# Reshaping a minibinder for a 4,5-dioxygenase

The target, a 4,5-dioxygenase from Alphaproteobacteria (possibly one domain of it): MDTVESSVIFGYHAHTNFDLDVRDTAVALREEIGKRFDVTLGRVWDKPVGPHLKPMFQVAFTPEQFDKVVPWLMVNHQGLSIFIHPETGDEVQDHRDNALWINEKIGIDIGGLG

The starting binder, 73 residues long: SEELRKMSYSELSKALAGMSAEEALKAVEDLIEHADRPQEKMYRGVIKDLIEEAIKQGKEAELKADPKELARI

A model of the two together, with the target as the first chain:
Amino acid sequence: MDTVESSVIFGYHAHTNFDLDVRDTAVALREEIGKRFDVTLGRVWDKPVGPHLKPMFQVAFTPEQFDKVVPWLMVNHQGLSIFIHPETGDEVQDHRDNALWINEKIGIDIGGLG
Amino acid sequence: SEELRKMSYSELSKALAGMSAEEALKAVEDLIEHADRPQEKMYRGVIKDLIEEAIKQGKEAELKADPKELARI
């Protein structure tokens, strides 16, 4: 069995998806994440961008933050779907094969990844 | 051109960030016309809107797409 060490992961992205009718909830969640954790907050996109199928915002964090941020999102997602993937330098694999979803899986545009 | 049309979302964002606003706008208009998938066309439309807004704000000679925002997807 061919394996790699998880230390190849140098960061994570969490993309919180929302519909515009609950945008205020998404913005409030984004602010709460930034207050609580040592993360980088992305801008709020009111349209699907890149491979993402709904409006979303990104949160970027280091592996040291994973066990603080991700469990909090599991119990505080506010009904929103959150796409979480590692950063390894292989963008296609990171998004397509190595991701997880909190709440409902929405999917991504695989065709645009490469 | 044809090389841009084959790029992933991430590769395209980086390539456009290296162009002037006028170059990027022409490239994106071509990409919109040759989009194969609805999500691809929509995202290219978002990029075009960002470039046009920057140009209209009087920053044409000094404007480039913000590479950090384009890469944060």

The target site includes a loop from Gly42 to Leu53, strand residues His13, His15, Met56, Gln58 and His85, helical Glu91 and His95, and a stretch from Asp109 to Gly114. All structures and outcomes here are computed, and none has been confirmed by experiment.

Every replacement is in the binder, and each variant is built on and compared with the best design so far. At first that is the starting binder, which has no reliable modelled pose.

## Tyr43Phe + Ile73Gln

What does removing a hydroxyl in helix 4 and making the last residue polar do?

The variant comes out behind in the prediction. Neither binder docks convincingly, so contacts cannot say why.

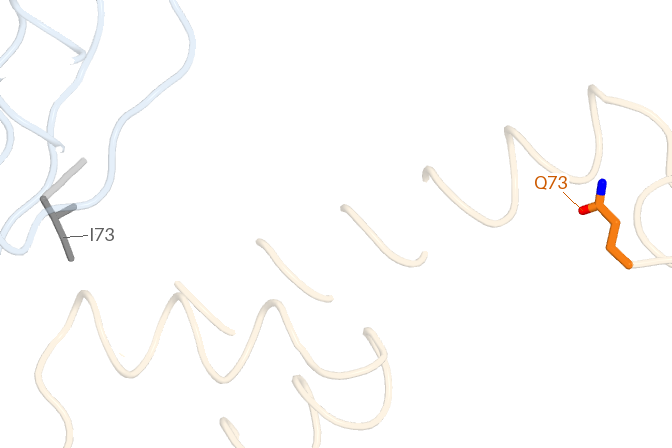
Ile73Gln, old binder laid onto the new pose, with the old side chain gray, the new one orange and no target residue (blue elsewhere) near enough to draw. The close-ups each come from a single predicted structure, whose polar contacts are dashed; some don't hold up in repeat predictions, and the text doesn't count them.

## Gln39Lys + Val46Thr

How does helix 4 take an added charge and hydroxyl?

The prediction puts this pair behind. There is still no dependable pose to interpret.

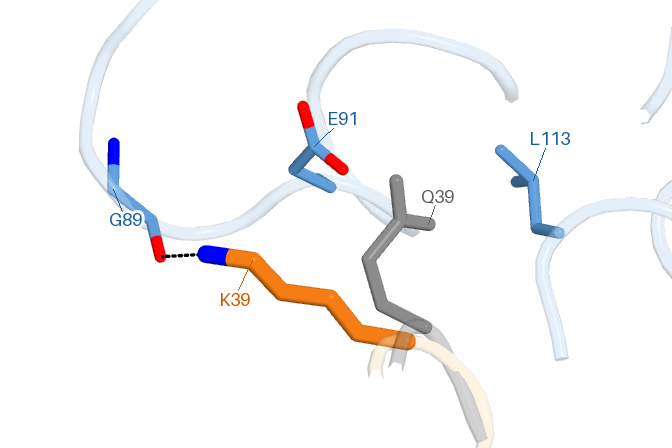
Gln39Lys, old binder laid onto the new pose, with target Gly89, Glu91 and Leu113.

## Met42Ile + Tyr43Phe

What follows from replacing two neighbours in helix 4?

This variant comes out ahead and becomes the best design so far. A credible pose appears, with Ile42 against target Pro48 and Phe43 against target Val49 and Gly50. Greasy side chains plausibly suit this nonpolar stretch, although Tyr43Phe did not help when paired with Ile73Gln.

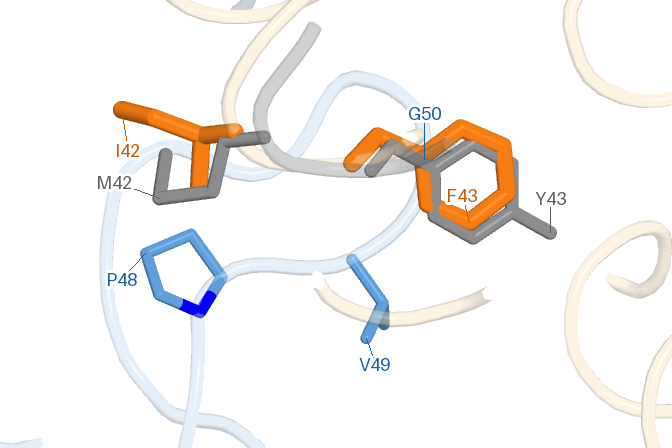
Met42Ile + Tyr43Phe with target Pro48, Val49 and Gly50.

## Arg37Glu + Ala71Glu

What happens with two more acidic residues?

The variant falls far behind, and its pose becomes uncertain. Loop residue Arg37 had formed a salt bridge with target Asp109 and a hydrogen bond to the target's Gly111 backbone, while Ala71 had no steady contact. Glutamate probably repels Asp109, though neither replacement is tested alone.

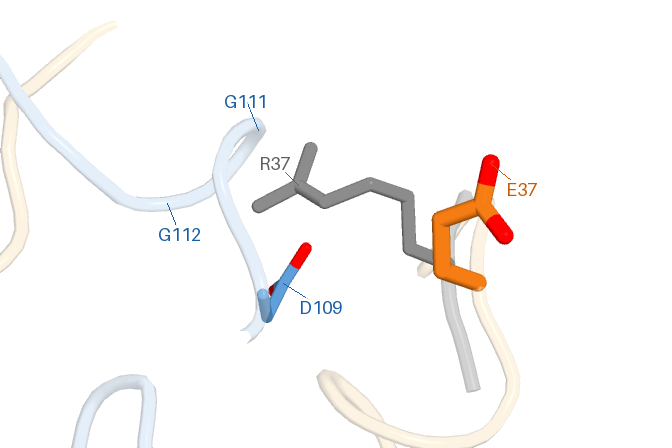
Arg37Glu, variant laid onto the earlier pose, with target Asp109, Gly111 and Gly112.

## Glu40Lys + Arg72Met

Does it matter if helix 4 has a charge reversed and the tail loses one?

Yes, the prediction places the variant far behind, with no trustworthy pose. Glu40 had only grazed target Asp109, and Arg72 had bonded to target Gln58 through backbone. These modest contacts do not explain so large a drop.

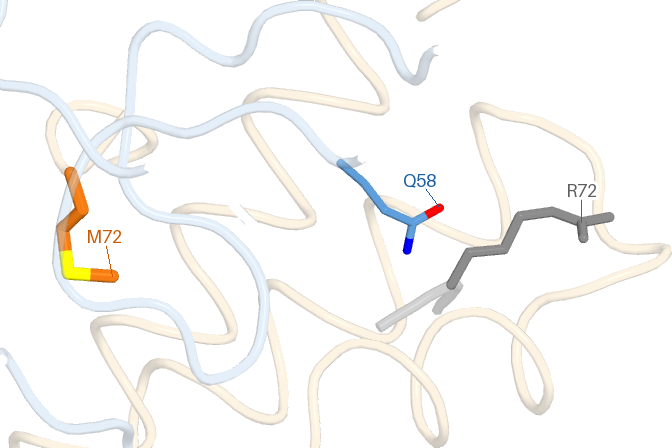
Arg72Met, variant laid onto the earlier pose, with target Gln58.

## Tyr9Phe + Glu40Pro

How does the binder respond to one hydroxyl fewer and a proline?

It lands far behind and no longer docks reliably. Tyr9, in helix 2, had rested against target Gly50, Pro51, Asp109 and Gly112 and hydrogen-bonded to Asp109. Phenylalanine lacks the hydroxyl for that bond, and proline may distort helix 4, so either could be responsible.

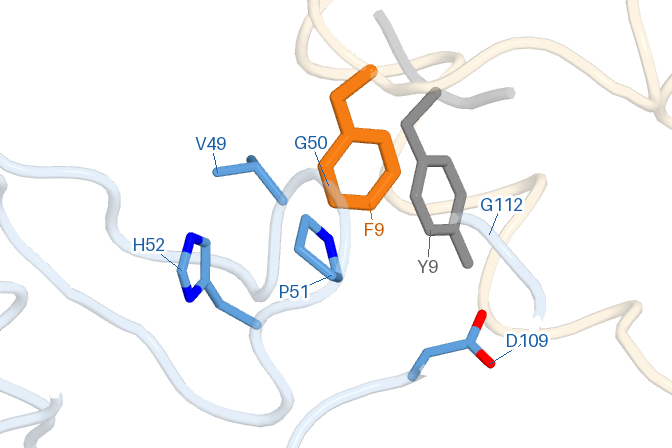
Tyr9Phe, variant laid onto the earlier pose, with target Val49 to His52, Asp109 and Gly112.

## Lys14Ile + Ile73Gln

What comes of a nonpolar residue in helix 2 and a polar one at the tip?

The pair comes out ahead, and both replacements are kept. Position 14 has no steady contact either way. Ile73 had lain against target Gly50, Pro51 and His52, with a backbone hydrogen bond to His95. Gln73 keeps that bond, adds others to target His15 and His52, and nestles against His15 and Met56, although binder Ser10 loses its bond to target Glu91.

A polar tip may fit better among these histidines. Its poor showing in the first variant suggests that context matters.

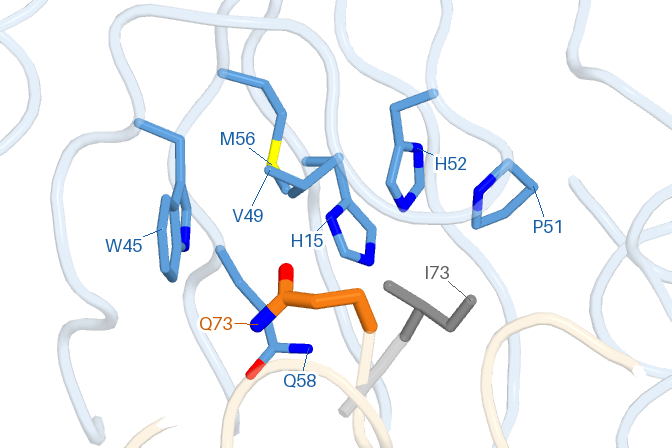
Ile73Gln with nearby target residues, including His15, His52 and Met56.

## Arg5Lys + Arg72Tyr

What if two arginines give way to lysine and tyrosine?

The variant comes out far behind. Position 5, in helix 1, stays out of steady contact. Tyr72 trades backbone hydrogen bonds with target His13 and Gln58 for contacts with Trp45, Val49, His52 and Met56, and Gln73 gains backbone bonds. However, binder Arg37 stops packing against target Asp109, and binder Asp66 and Glu69 release target Arg43. Those losses may outweigh the gains.

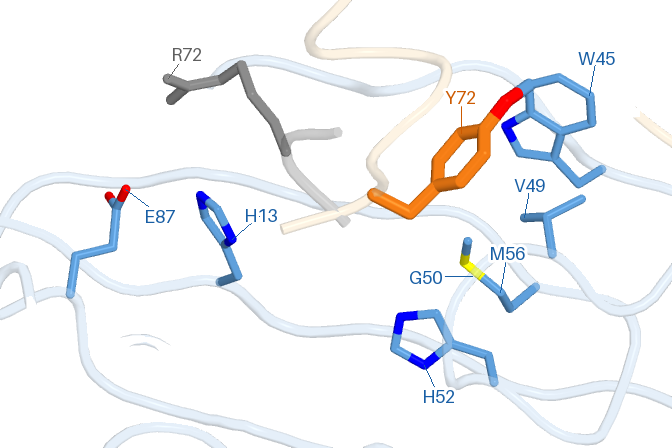
Arg72Tyr with nearby target residues, including Trp45, Val49, His52 and Met56.

## Arg5Lys + Glu11Gln + Arg72Tyr

And if a charge in helix 2 is neutralized as well?

The result is again far behind. Positions 5 and 11 make no steady contact, and Tyr72 exchanges the arginine's bonds for packing on target Pro51. The same contacts with target Asp109 and Arg43 disappear.

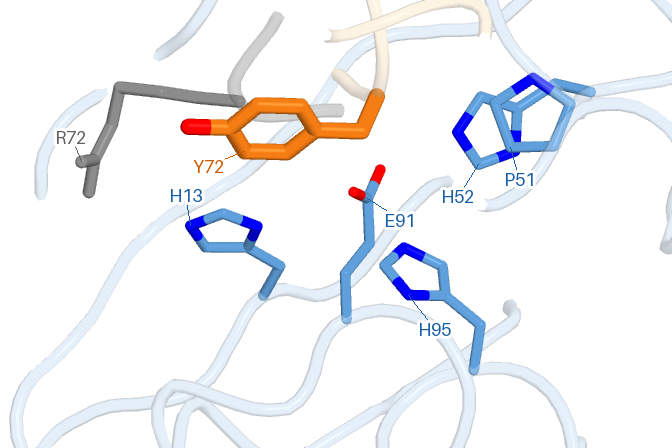
Arg72Tyr, old binder laid onto the new pose, with target His13, Pro51, His52, Glu91 and His95.

## His34Lys + Arg72Tyr

How does the tyrosine fare alongside a lysine in helix 3?

This combination trails far behind, without a credible pose. His34 had no steady contact to lose, and the cause is unclear.

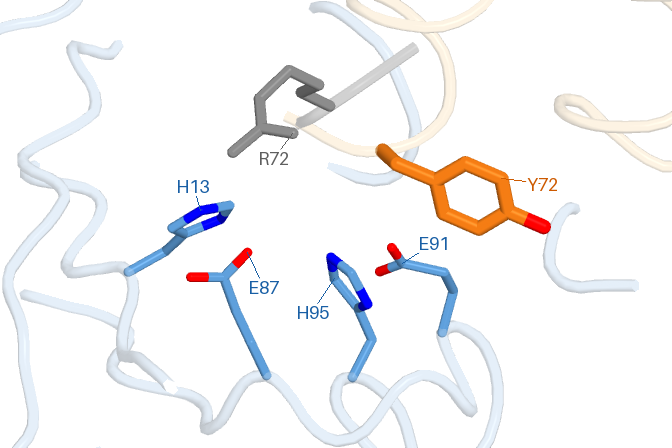
Arg72Tyr with target His13, Glu87, Glu91 and His95.

## Pro67Leu + Arg72Tyr

What about pairing it with a leucine in helix 5?

This variant comes out far ahead and is carried forward. Position 67 has no steady contact before or after, and Tyr72 keeps only the backbone bond to target Gln58. Elsewhere, binder Gln39 gains a hydrogen bond to the target's Pro48 backbone, and Glu69 a salt bridge with target Arg43.

Removing proline may let helix 5 settle. Leu67 is not tested alone, but the tyrosine's effect appears to depend on its partners.

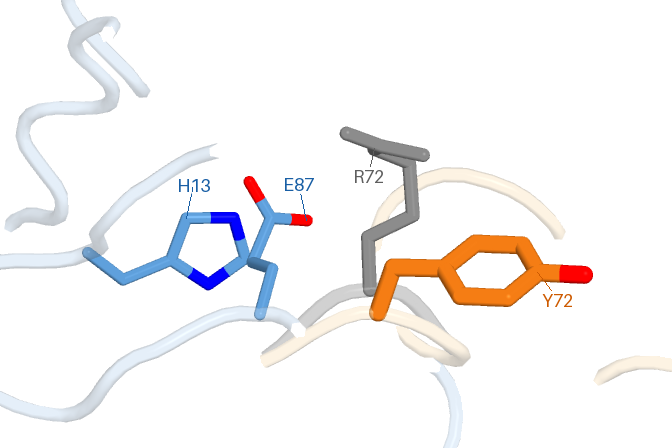
Arg72Tyr with target His13 and Glu87.

## Tyr9Leu + Glu40Lys

What do a smaller side chain at 9 and a positive one at 40 do?

They leave the variant far behind. Neither holds a steady contact, so Tyr9's packing and hydrogen bonds are gone. The binder shifts, forming new salt bridges with target Arg43 and Lys47 but loosening its hold on Asp109, Gly111 and Leu113. This suggests that Tyr9 anchors the pose, though position 40 changes too.

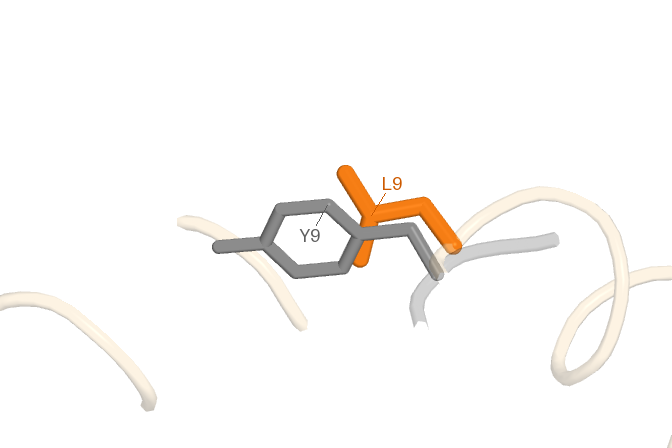
Tyr9Leu, old binder laid onto the new pose, with no target residue near enough to draw.

## Arg37Val + Asp66Ser

How do short, neutral side chains perform at two charged positions?

The variant comes out behind. Val37 loses the arginine's contacts with target Asp109 and Gly111. Ser66 still hydrogen-bonds to target Arg43 but cannot form a salt bridge, and binder Gln39 loses contact with target Pro48 and Leu53. Weaker charge pairing is a likely cause.

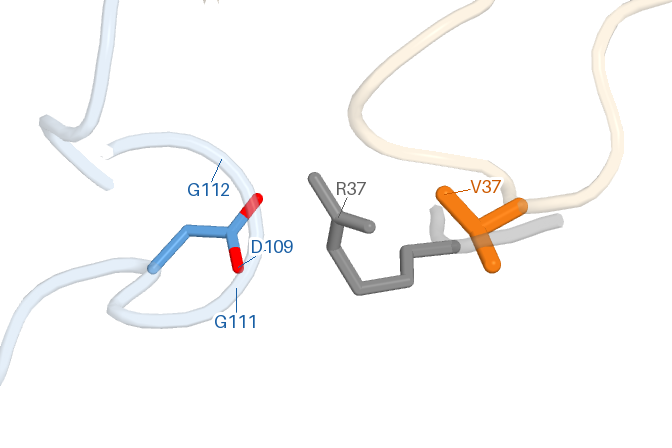
Arg37Val with target Asp109, Gly111 and Gly112.

## Ser8Thr + Phe43Tyr + Leu70Ile

What is the effect of three conservative replacements?

Together they fall far behind. Each keeps its target partners: Leu113 for position 8, Val49 and Gly50 for 43, and Trp45 and Val49 for 70. Despite new contacts elsewhere, binder Gln39 loses its bonds to the target's Pro48 and Gly50 backbone, and Arg37 its packing on Asp109. Small changes of shape may unsettle a tight fit.

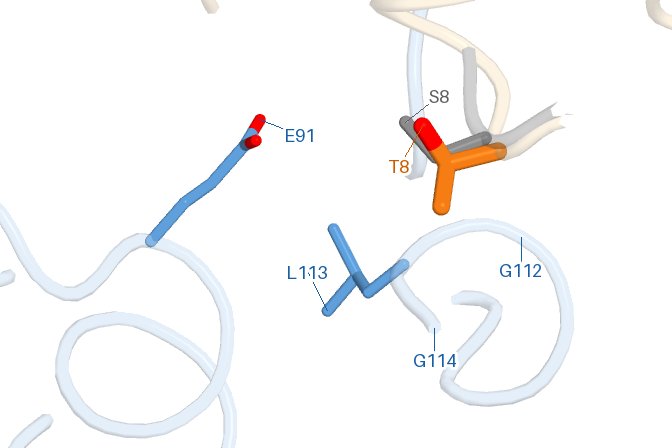
Ser8Thr with target Glu91, Gly112, Leu113 and Gly114.

## Ser13Val + Ala21Pro + Glu60Leu

What happens when helices 2, 3 and 5 each take a nonpolar replacement?

The variant comes out ahead, and all three are retained. None makes steady contact, so the effect is presumably indirect. Binder Asp66 and Glu69 now engage target Trp45, and Glu69 also meets Gly42. Glu69 gives up its salt bridge with target Arg43, and Gln73 loses its backbone bond to His52 and its packing on Met56.

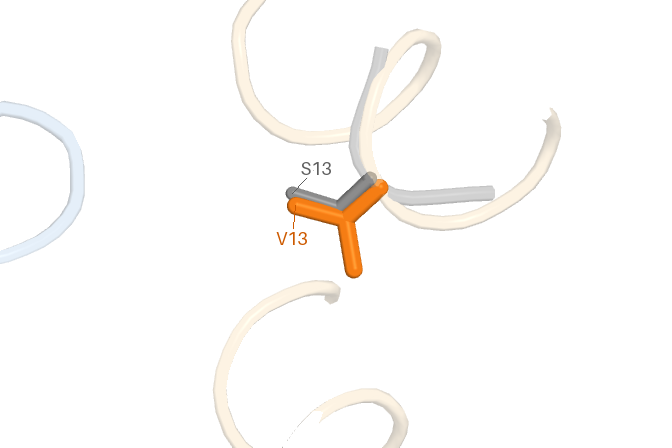
Ser13Val, with no target residue near enough to draw.

## Ser8Met + Gln39Asn

What results from lengthening one side chain and shortening another?

The prediction puts the variant far behind, with no dependable pose. Ser8 had touched target Leu113. Gln39 had hydrogen-bonded to the target backbone at Pro48, Gly50 and His52 while lying against Leu53 and Asp109. Asparagine may be too short for those bonds, or methionine too bulky.

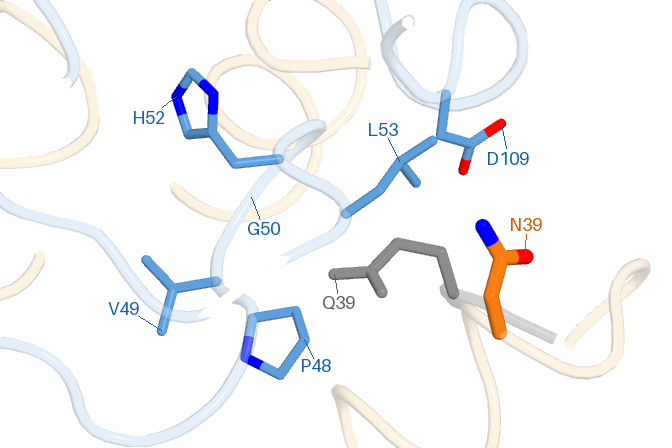
Gln39Asn, variant laid onto the earlier pose, with target Pro48, Val49, Gly50, His52, Leu53 and Asp109.

## Glu40Leu + Leu70Val

How do leucine in helix 4 and valine in helix 5 fare?

They come out far behind. Leu40 loses the faint contact with target Asp109, and the shorter Val70 reaches target Trp45 but no longer Val49. Binder Gln39 and Arg37 also lose contacts, which gains at Ser10 and Glu69 apparently cannot offset.

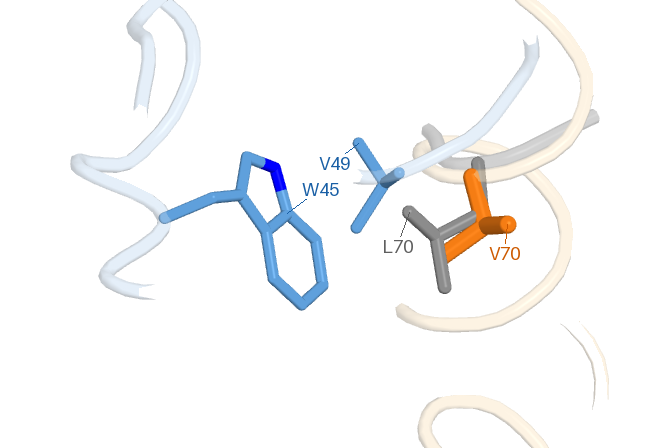
Leu70Val with target Trp45 and Val49.

## What does this target want from a binder?

The best design overall combines Met42Ile + Tyr43Phe, Lys14Ile + Ile73Gln, Pro67Leu + Arg72Tyr and Ser13Val + Ala21Pro + Glu60Leu. It comes out far ahead of the start, with a confidently predicted interface.

Its sequence: SEELRKMSYSELVIALAGMSPEEALKAVEDLIEHADRPQEKIFRGVIKDLIEEAIKQGKLAELKADLKELAYQ

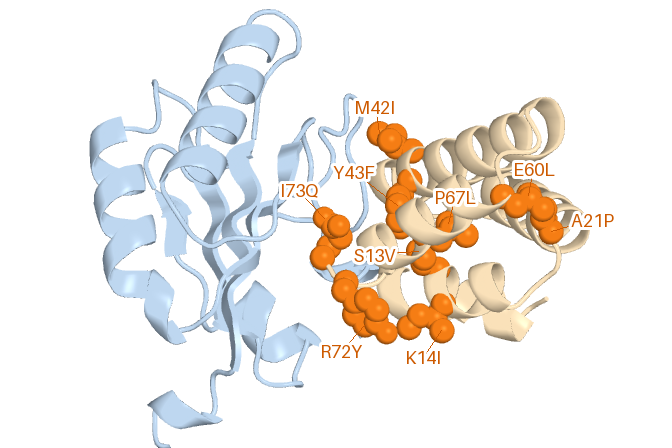
The final complex, target pale blue and binder pale orange, with side chains that differ from the start as orange spheres.

The predictions favor nonpolar cover for the target's Trp45 to Gly50 stretch, from binder Ile42, Phe43, Val46, Leu50 and Leu70, with Gln39 reaching the loop's backbone. Around target Asp109 and Leu113, they favor an aromatic hydrogen-bond donor at binder position 9, arginine at 37 and a small serine at 8. Acidic Asp49 and Asp66 pair with target Lys47 and Arg43, and Glu69 bonds to Trp45. The tail bonds largely through backbone, Tyr72 to target Gln58 and polar Gln73 to the histidines.

The predictions discourage shortening binder residues 9, 37, 39 or 70, placing an acid at 37, or enlarging Ser8. Every variant that replaces Glu40 also falls far behind, despite its slight contact. Because replacements always come in groups, these preferences are inferences, and positions away from the interface may matter as well.